The target is a pentapeptide repeat-containing protein from Chromatiales.

Target sequence: MPNEDQLIQFLYHGDFENFNKALEQMASRSIRGANLCGLDLRQLDAAGLDMRDCHLRRSDLRGLDLSTALLDGASIGGAKISGTLFPKNLGAEEINLSLVHGTRLRTIED

Starting nanobody, numbered sequentially along the chain: DVQLQASGGGSVQAGGSLRLSCVASQNISSFYLLGWYRQVPGSQRERVALIVRDITKYAGSVEGRFTISRDNAKNSIYLQMNNLKPEDSAVYYCRAVNDEGYWGQGTQVTVSS

Structure prediction before any mutation:
């Protein structure tokens, strides 16, 4: 059973097949706080993935379905987000602030 | 310690239906992810159906045939399996995740042609 460090190494090497398989074997579905800056994450399966506090600066997120991911505290400065689906509890202004200024994402109060 | 008790498996002919149940030892509203997985001998567990907050997701091979649901009052999650096929034969496990992840013990489903 891979530990969290091994899980992140799959992402660094672009090995999404093994990342996705390993994630399904983990006790939790979390990469919380991971440094993912500059990575091409377009093949990531983010269903129910805890990505809180992740560093996603200049990453490629195009076409990703992040609608069920946990993104509180993540930062996406300079990321590519064309076609990215974001959770409903993140408003467009908050996303734009993080995209432009690298601020940490904050959820919208319901 | 959360315990999950899965039940409802059995043998059916192809085209039949089964309803799996999983009872949690604590309030299931405390989990952000609830799900059903399955495993055939020699393979890794594969995801079948999830409830993540209010959103359901299904593996493509079961979409339209299986329905995941929950009953918070009974601390239970369910998998209604319709139009079963021999390739659906597996041990089915329920899962619940909050800050930690928990698995049920599994229930065998066998679909004969």
């Amino acid at each position: 059973m891979p530990n969290e460090d091994q899980l992140i190494q799959f992402l660094y090497h672009g090995d999404f097949e093994n990342f996705n398989k390993a994630l399904e074997q983990m006790a939790s579905r979390s990469i919380r706080g991971a440094n993912l800056c500059g990575l091409d994450l377009r093949q990531l399966d983010a269903a129910g993935l805890d990505m809180r506090d992740c560093h996603l600066r200049r990453s490629d997120l195009r076409g990703l379905d992040l609608s069920t991911a946990l993104l509180d505290g993540a930062s996406i400065g300079g990321a590519k987000i064309s076609g990215t689906l974001f959770p409903k509890n993140l408003g467009a202004e908050e996303i734009n602030l993080s995209l432009v200024h690298g601020t940490r994402l904050r959820t919208i109060e319901d | 310690d959360v315990q999950l008790q899965a039940s409802g498996g059995g043998s059916v002919q192809a085209g039949g239906s089964l309803r799996l149940s999983c009872v949690a030892s604590q309030n299931i509203s405390s989990f952000y992810l609830l799900g059903w997985y399955r495993q055939v001998p020699g393979s890794q567990r594969e995801r079948v159906a999830l409830i993540v907050r209010d959103i359901t997701k299904y593996a493509g091979s079961v979409e339209g045939r299986f329905t995941i649901s929950r009953d918070n009052a009974k601390n239970s999650i369910y998998l209604q399996m319709n139009n079963l096929k021999p390739e659906d034969s597996a041990v089915y496990y329920c899962r619940a995740v909050n800050d930690e992840g928990y698995w049920g013990q599994g229930t065998q489903v066998t679909v004969s042609s």

Every structure and outcome here is computed, and none comes from a binding measurement.

What does the replacement L33I, in the binder's CDR1, do to the starting design?

Prediction: It ranks lower. Neither the starting design nor the variant has a reliable placement on the target, so no contact explains the drop. Isoleucine is the same size as leucine but branches closer to the backbone. The starting design remains the baseline, the best design so far, on which each step is made.

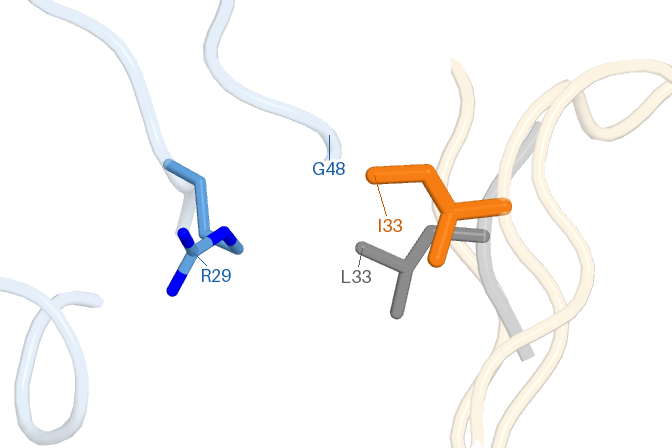
L33I near target R29 and G48, with the old side chain in gray, the new one in orange and target residues in blue. In every panel, a dashed line is a polar contact in that particular model; some don't hold up in repeat predictions, and the text doesn't count them.

How does the binder respond to D99S in CDR3?

Prediction: The replacement is predicted to be tolerated, with about the same rank. It trades a negative charge for a small hydroxyl side chain, but the binding geometry stays uncertain, so this says little about what the position needs. D99 stays.

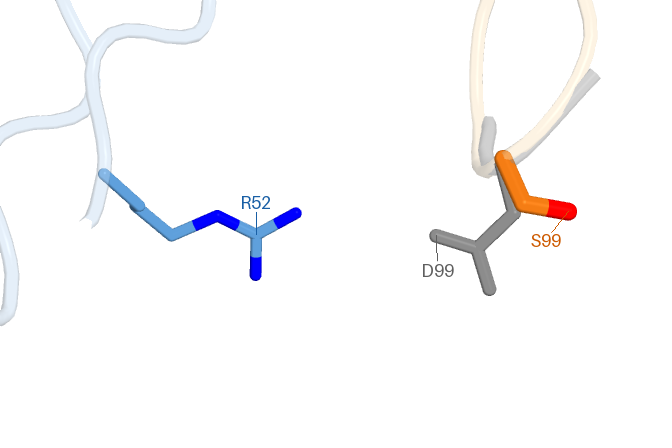
D99S, shown with target R52.

What happens with V52S in CDR2?

Prediction: The rank is essentially unchanged. Making this small hydrophobic residue polar still leaves the binder without a well-defined position on the target, and the baseline keeps V52.

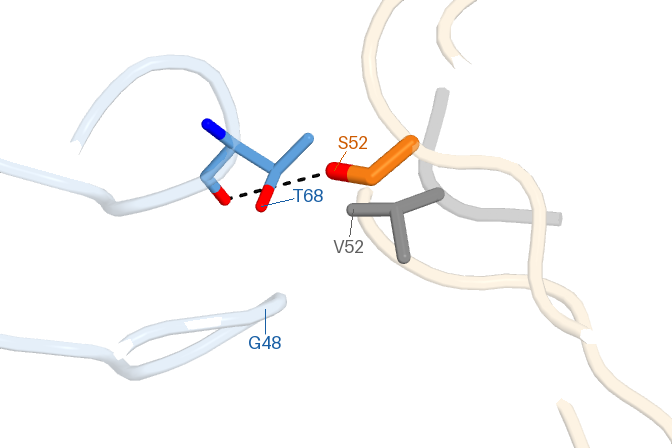
V52S, shown with target G48 and T68.

What is the effect of R95K, at the base of CDR3?

Prediction: It is computed to be favorable. A credible binding arrangement now appears, in which K95 hydrogen-bonds to the backbone of target M26 and A27 and rests against A27. Both side chains are positive, so the difference probably lies in shape: lysine's compact tip may fit this target loop better than arginine's broad, flat one. R95K joins the baseline.

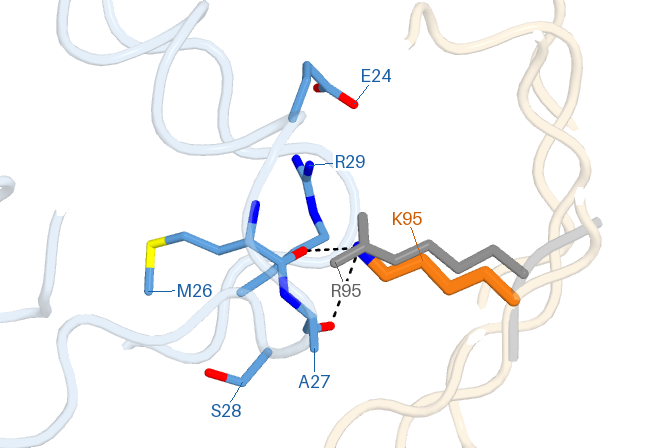
R95K, shown with target E24, M26, A27, S28 and R29.

With K95 in place, how does Y32W in CDR1 fare?

Prediction: It ranks about level with the baseline. Y32 lies against target G48 and L70 and hydrogen-bonds to the G48 backbone. W32 gives up that bond, keeps both packing partners and adds target D50. Elsewhere, binder Y37 gains a hydrogen bond to target R29, while binder V52 and K57 leave target G48 and A47, respectively. The gains and losses appear to cancel, and Y32 stays.

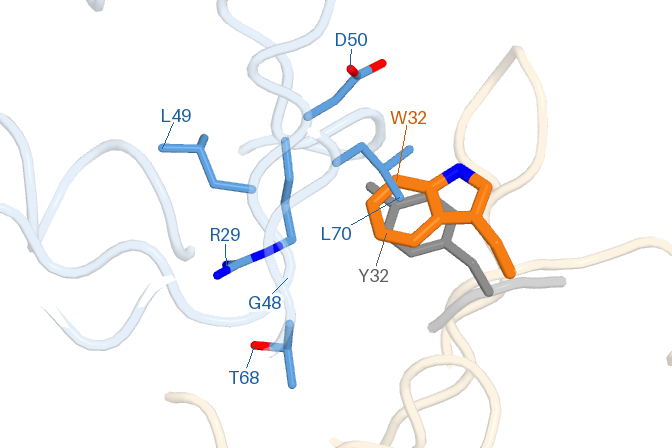
Y32W, shown with target R29, G48, L49, D50, T68 and L70.

What follows from L33F in CDR1?

Prediction: The variant is far superior by the score. L33 touches target G48, whereas F33 spans both G48 and R29. A flat aromatic ring suits such a surface, since glycine leaves its backbone exposed and arginine offers a long side chain to lie against.

Binder Y37 also gains a hydrogen bond to R29, binder V97 meets R29, and binder I55 meets target S67, while the V52 and K57 contacts with G48 and A47 are lost. The Y37 bond and those same losses came with Y32W for no net benefit, which points to the ring and the added packing as the likely source of the gain. L33F is carried forward.

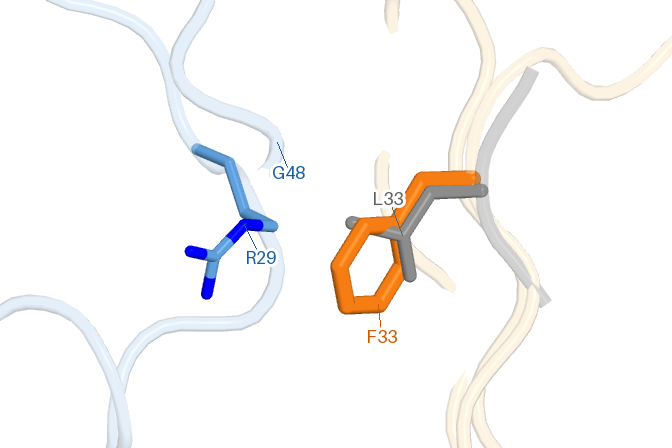
L33F, shown with target R29 and G48.

What does L50Q in CDR2 do to this baseline?

Prediction: It is computed to be strongly unfavorable. Binder L50 only grazes target A47, as does Q50, and binder I55 loses its contact with target S67. These small changes do not explain so large a drop, though leucine may help support CDR2 in a way that polar glutamine cannot. L50 is kept.

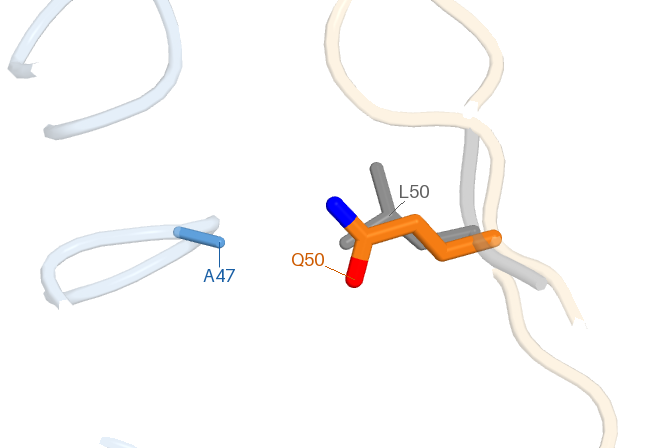
L50Q, shown with target A47.

How does G101M in CDR3 compare?

Prediction: It ranks far lower. G101 just brushes target A27 and S28, and with methionine there the binder no longer has a dependable placement. A long side chain may crowd this close approach, or CDR3 may need a backbone shape that comes easily only to glycine. The baseline is unchanged.

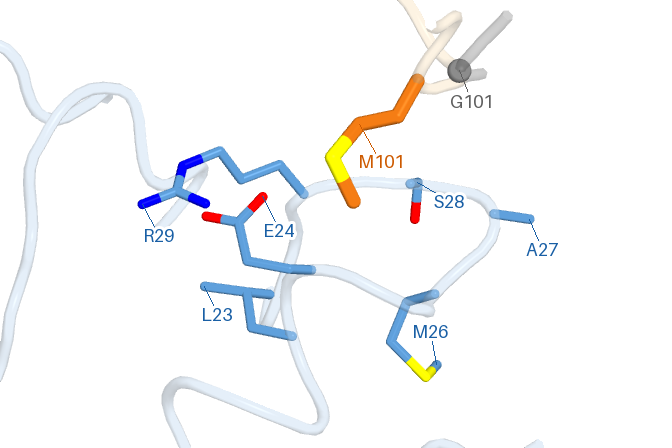
G101M, shown with target L23, E24, M26, A27, S28 and R29.

And G101D, with a shorter, charged side chain?

Prediction: This is predicted to be severely damaging. The light contact with target A27 and S28 gives way to an uncertain complex. Aspartate might seem a match for the nearby target R29, but it fares as poorly as uncharged methionine, suggesting that the problem is having a side chain here at all. G101 stays.

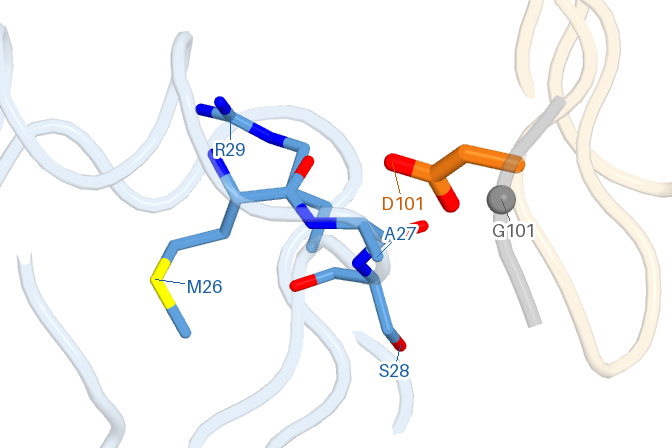
G101D, shown with target M26, A27, S28 and R29.

What comes of F33E in CDR1?

Prediction: The variant is far inferior by the score. The ring that covers target R29 and G48 is gone, and no convincing arrangement remains. Glutamate could in principle pair with arginine, but the result suggests that this position needs broad packing more than an opposite charge. F33 is retained.

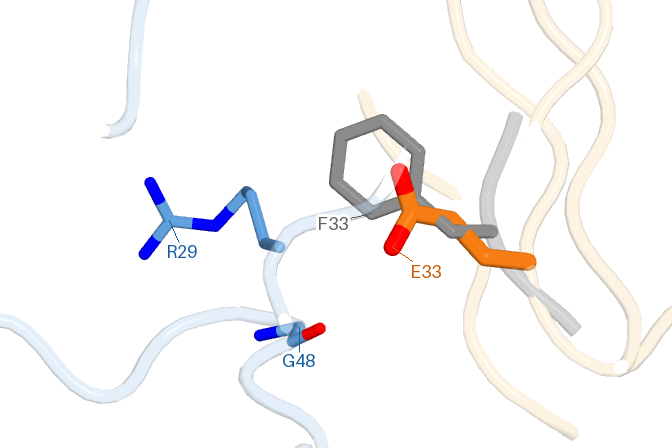
F33E, shown with target R29 and G48.

What about F33I, which keeps the position hydrophobic?

Prediction: It ranks much lower, and the binder's placement again becomes unreliable. Isoleucine probably lacks the reach and flat face to bridge target R29 and G48. It also ranked below leucine in the starting design, so hydrophobicity alone does not seem sufficient. The baseline keeps F33.

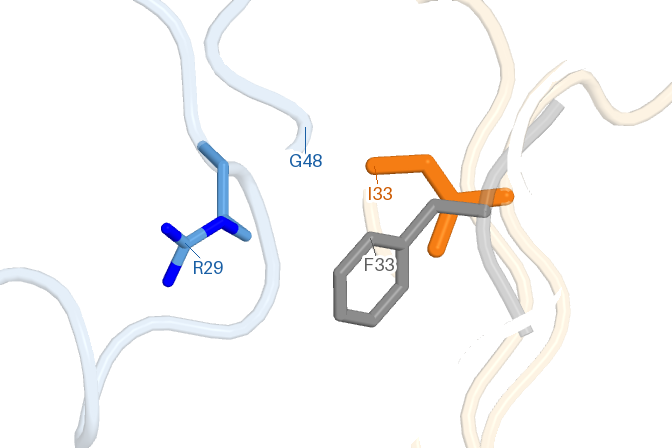
F33I, shown with target R29 and G48.

How does an aromatic ring fare in CDR3, with G101Y?

Prediction: It is computed to be highly unfavorable. Where glycine sits lightly beside target A27 and S28, tyrosine leaves no trustworthy set of contacts. This fits the idea that the spot has little spare room, and the replacement is dropped.

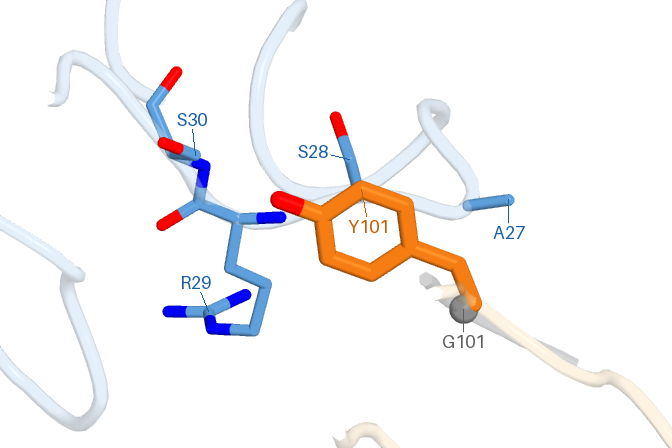
G101Y, with the variant laid onto the earlier design's pose, shown with target A27, S28, R29 and S30.

What is the outcome of G101L?

Prediction: It ranks lower, though by less than the other replacements of this glycine. L101 lies against target Q25, M26 and A27, and the binder shifts. Binder R53 gains a hydrogen bond to the target T68 backbone and contact with L70, while binder F33 leaves G48 and picks up A47. Binder Y32 loses both its bond to the G48 backbone and its contact with L70. Making room for leucine seems to cost CDR1 more than the new contacts repay, so G101 remains.

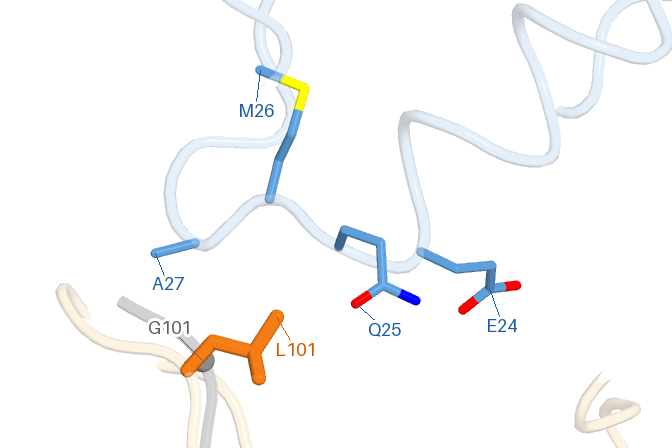
G101L, with the old binder laid onto the new pose, shown with target E24, Q25, M26 and A27.

What does V97E in CDR3 bring?

Prediction: It is predicted to be very damaging. V97 rests against target R29. E97 instead touches target S28 and hydrogen-bonds to S28 and the R29 backbone, and binder R53 gains a bond to the target A69 backbone. However, binder Y32 loses its bond to G48, binder Y37 its bond to R29, and binder K95 its packing against A27. Glutamate forms no salt bridge with R29, and its new bonds apparently come at the expense of more useful contacts. V97 stays.

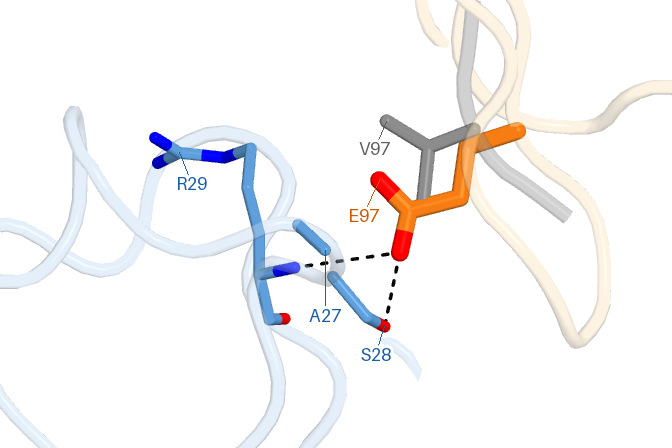
V97E, shown with target A27, S28 and R29.

How does Y32W fare when its neighbor is F33?

Prediction: It is superior by the score. Y32 has a hydrogen bond to the target G48 backbone and touches L70. W32 gives up the bond but spreads across target G48, L49, D50 and L70, while binder V97 moves its contact from target R29 to S28.

The same replacement was neutral beside L33, where it did not reach L49. F33 may seat CDR1 so that the larger ring can use more of the surface, which shows why a neutral replacement can deserve another try once a neighbor changes. Y32W enters the baseline.

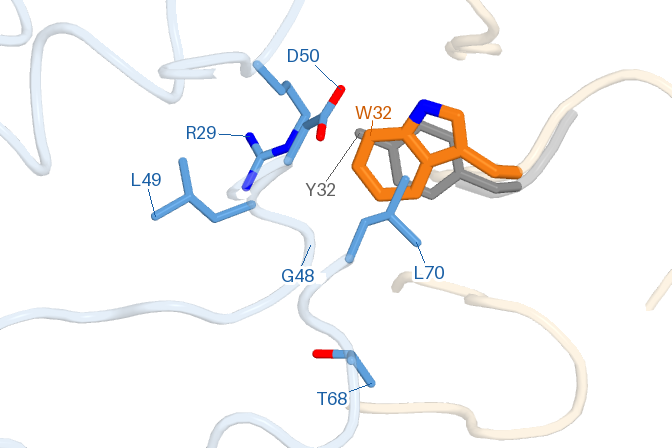
Y32W, shown with target R29, G48, L49, D50, T68 and L70.

With W32 alongside, what does F33R do?

Prediction: It ranks far lower. The packing against target R29 and G48 is lost, and the binder has no well-supported placement. Arginine would put a positive charge beside R29, but glutamate and isoleucine also fared badly here, so loss of the aromatic ring is the likelier common cause. F33 is kept.

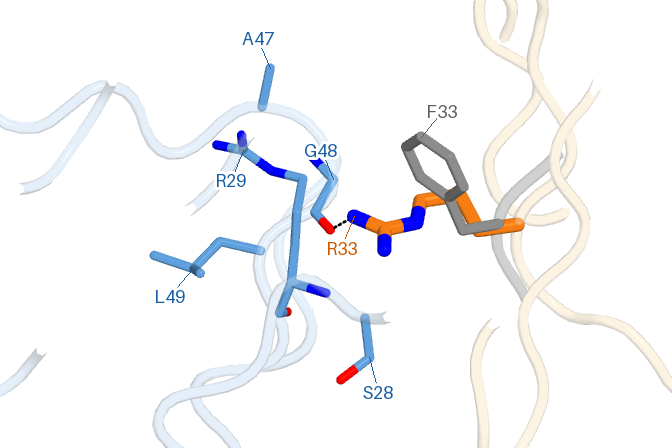
F33R, shown with target S28, R29, A47, G48 and L49.

The best design overall combines Y32W+L33F+R95K. It ranks far higher than the start and has a confidently predicted interface.

Final sequence: DVQLQASGGGSVQAGGSLRLSCVASQNISSFWFLGWYRQVPGSQRERVALIVRDITKYAGSVEGRFTISRDNAKNSIYLQMNNLKPEDSAVYYCKAVNDEGYWGQGTQVTVSS

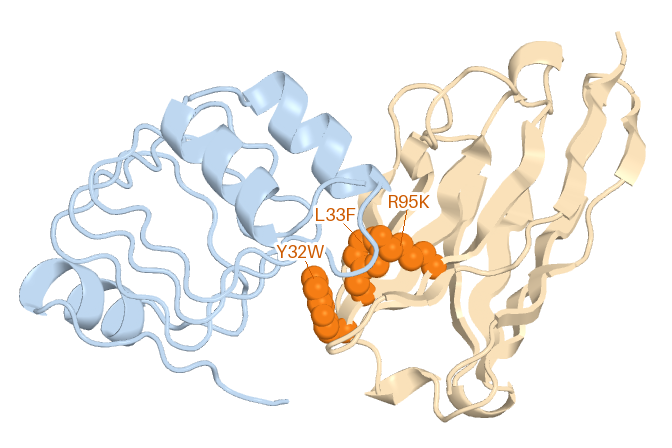
The whole final complex, with the target in pale blue, the binder in pale orange and the side chains that differ from the start as orange spheres.

Against this target, the predictions favor a pair of aromatic residues in CDR1: phenylalanine at 33 across target R29 and G48 and, with that in place, tryptophan at 32 over target G48, L49, D50 and L70. In CDR3 they favor lysine at 95, bonding to the backbone of target M26 and A27 despite the like charge of R29 nearby, along with valine at 97 and glycine at 101. In CDR2, they prefer leucine to glutamine at 50, beside target A47.

Other modelled contacts surround this core. In the binder's framework, Y37 hydrogen-bonds to target E24 and R29, R47 forms a salt bridge with E24, and Q44 and R45 meet target Q25. Binder V52 and I55 lie against target T68, and binder R53, K57 and D99 form salt bridges with target E109, D65 and R52, respectively. Their individual value is unproven, since only V52 and D99 were replaced, both before the binder had a reliable placement.

The predictions argue against charged or beta-branched side chains at 33, every side chain tried at 101, and glutamate at 97. Although target R29 is central to the site, none of the acidic replacements near it helps. The favored binder covers it with an aromatic ring and leaves CDR3 room to sit close to the target's M26 to R29 loop.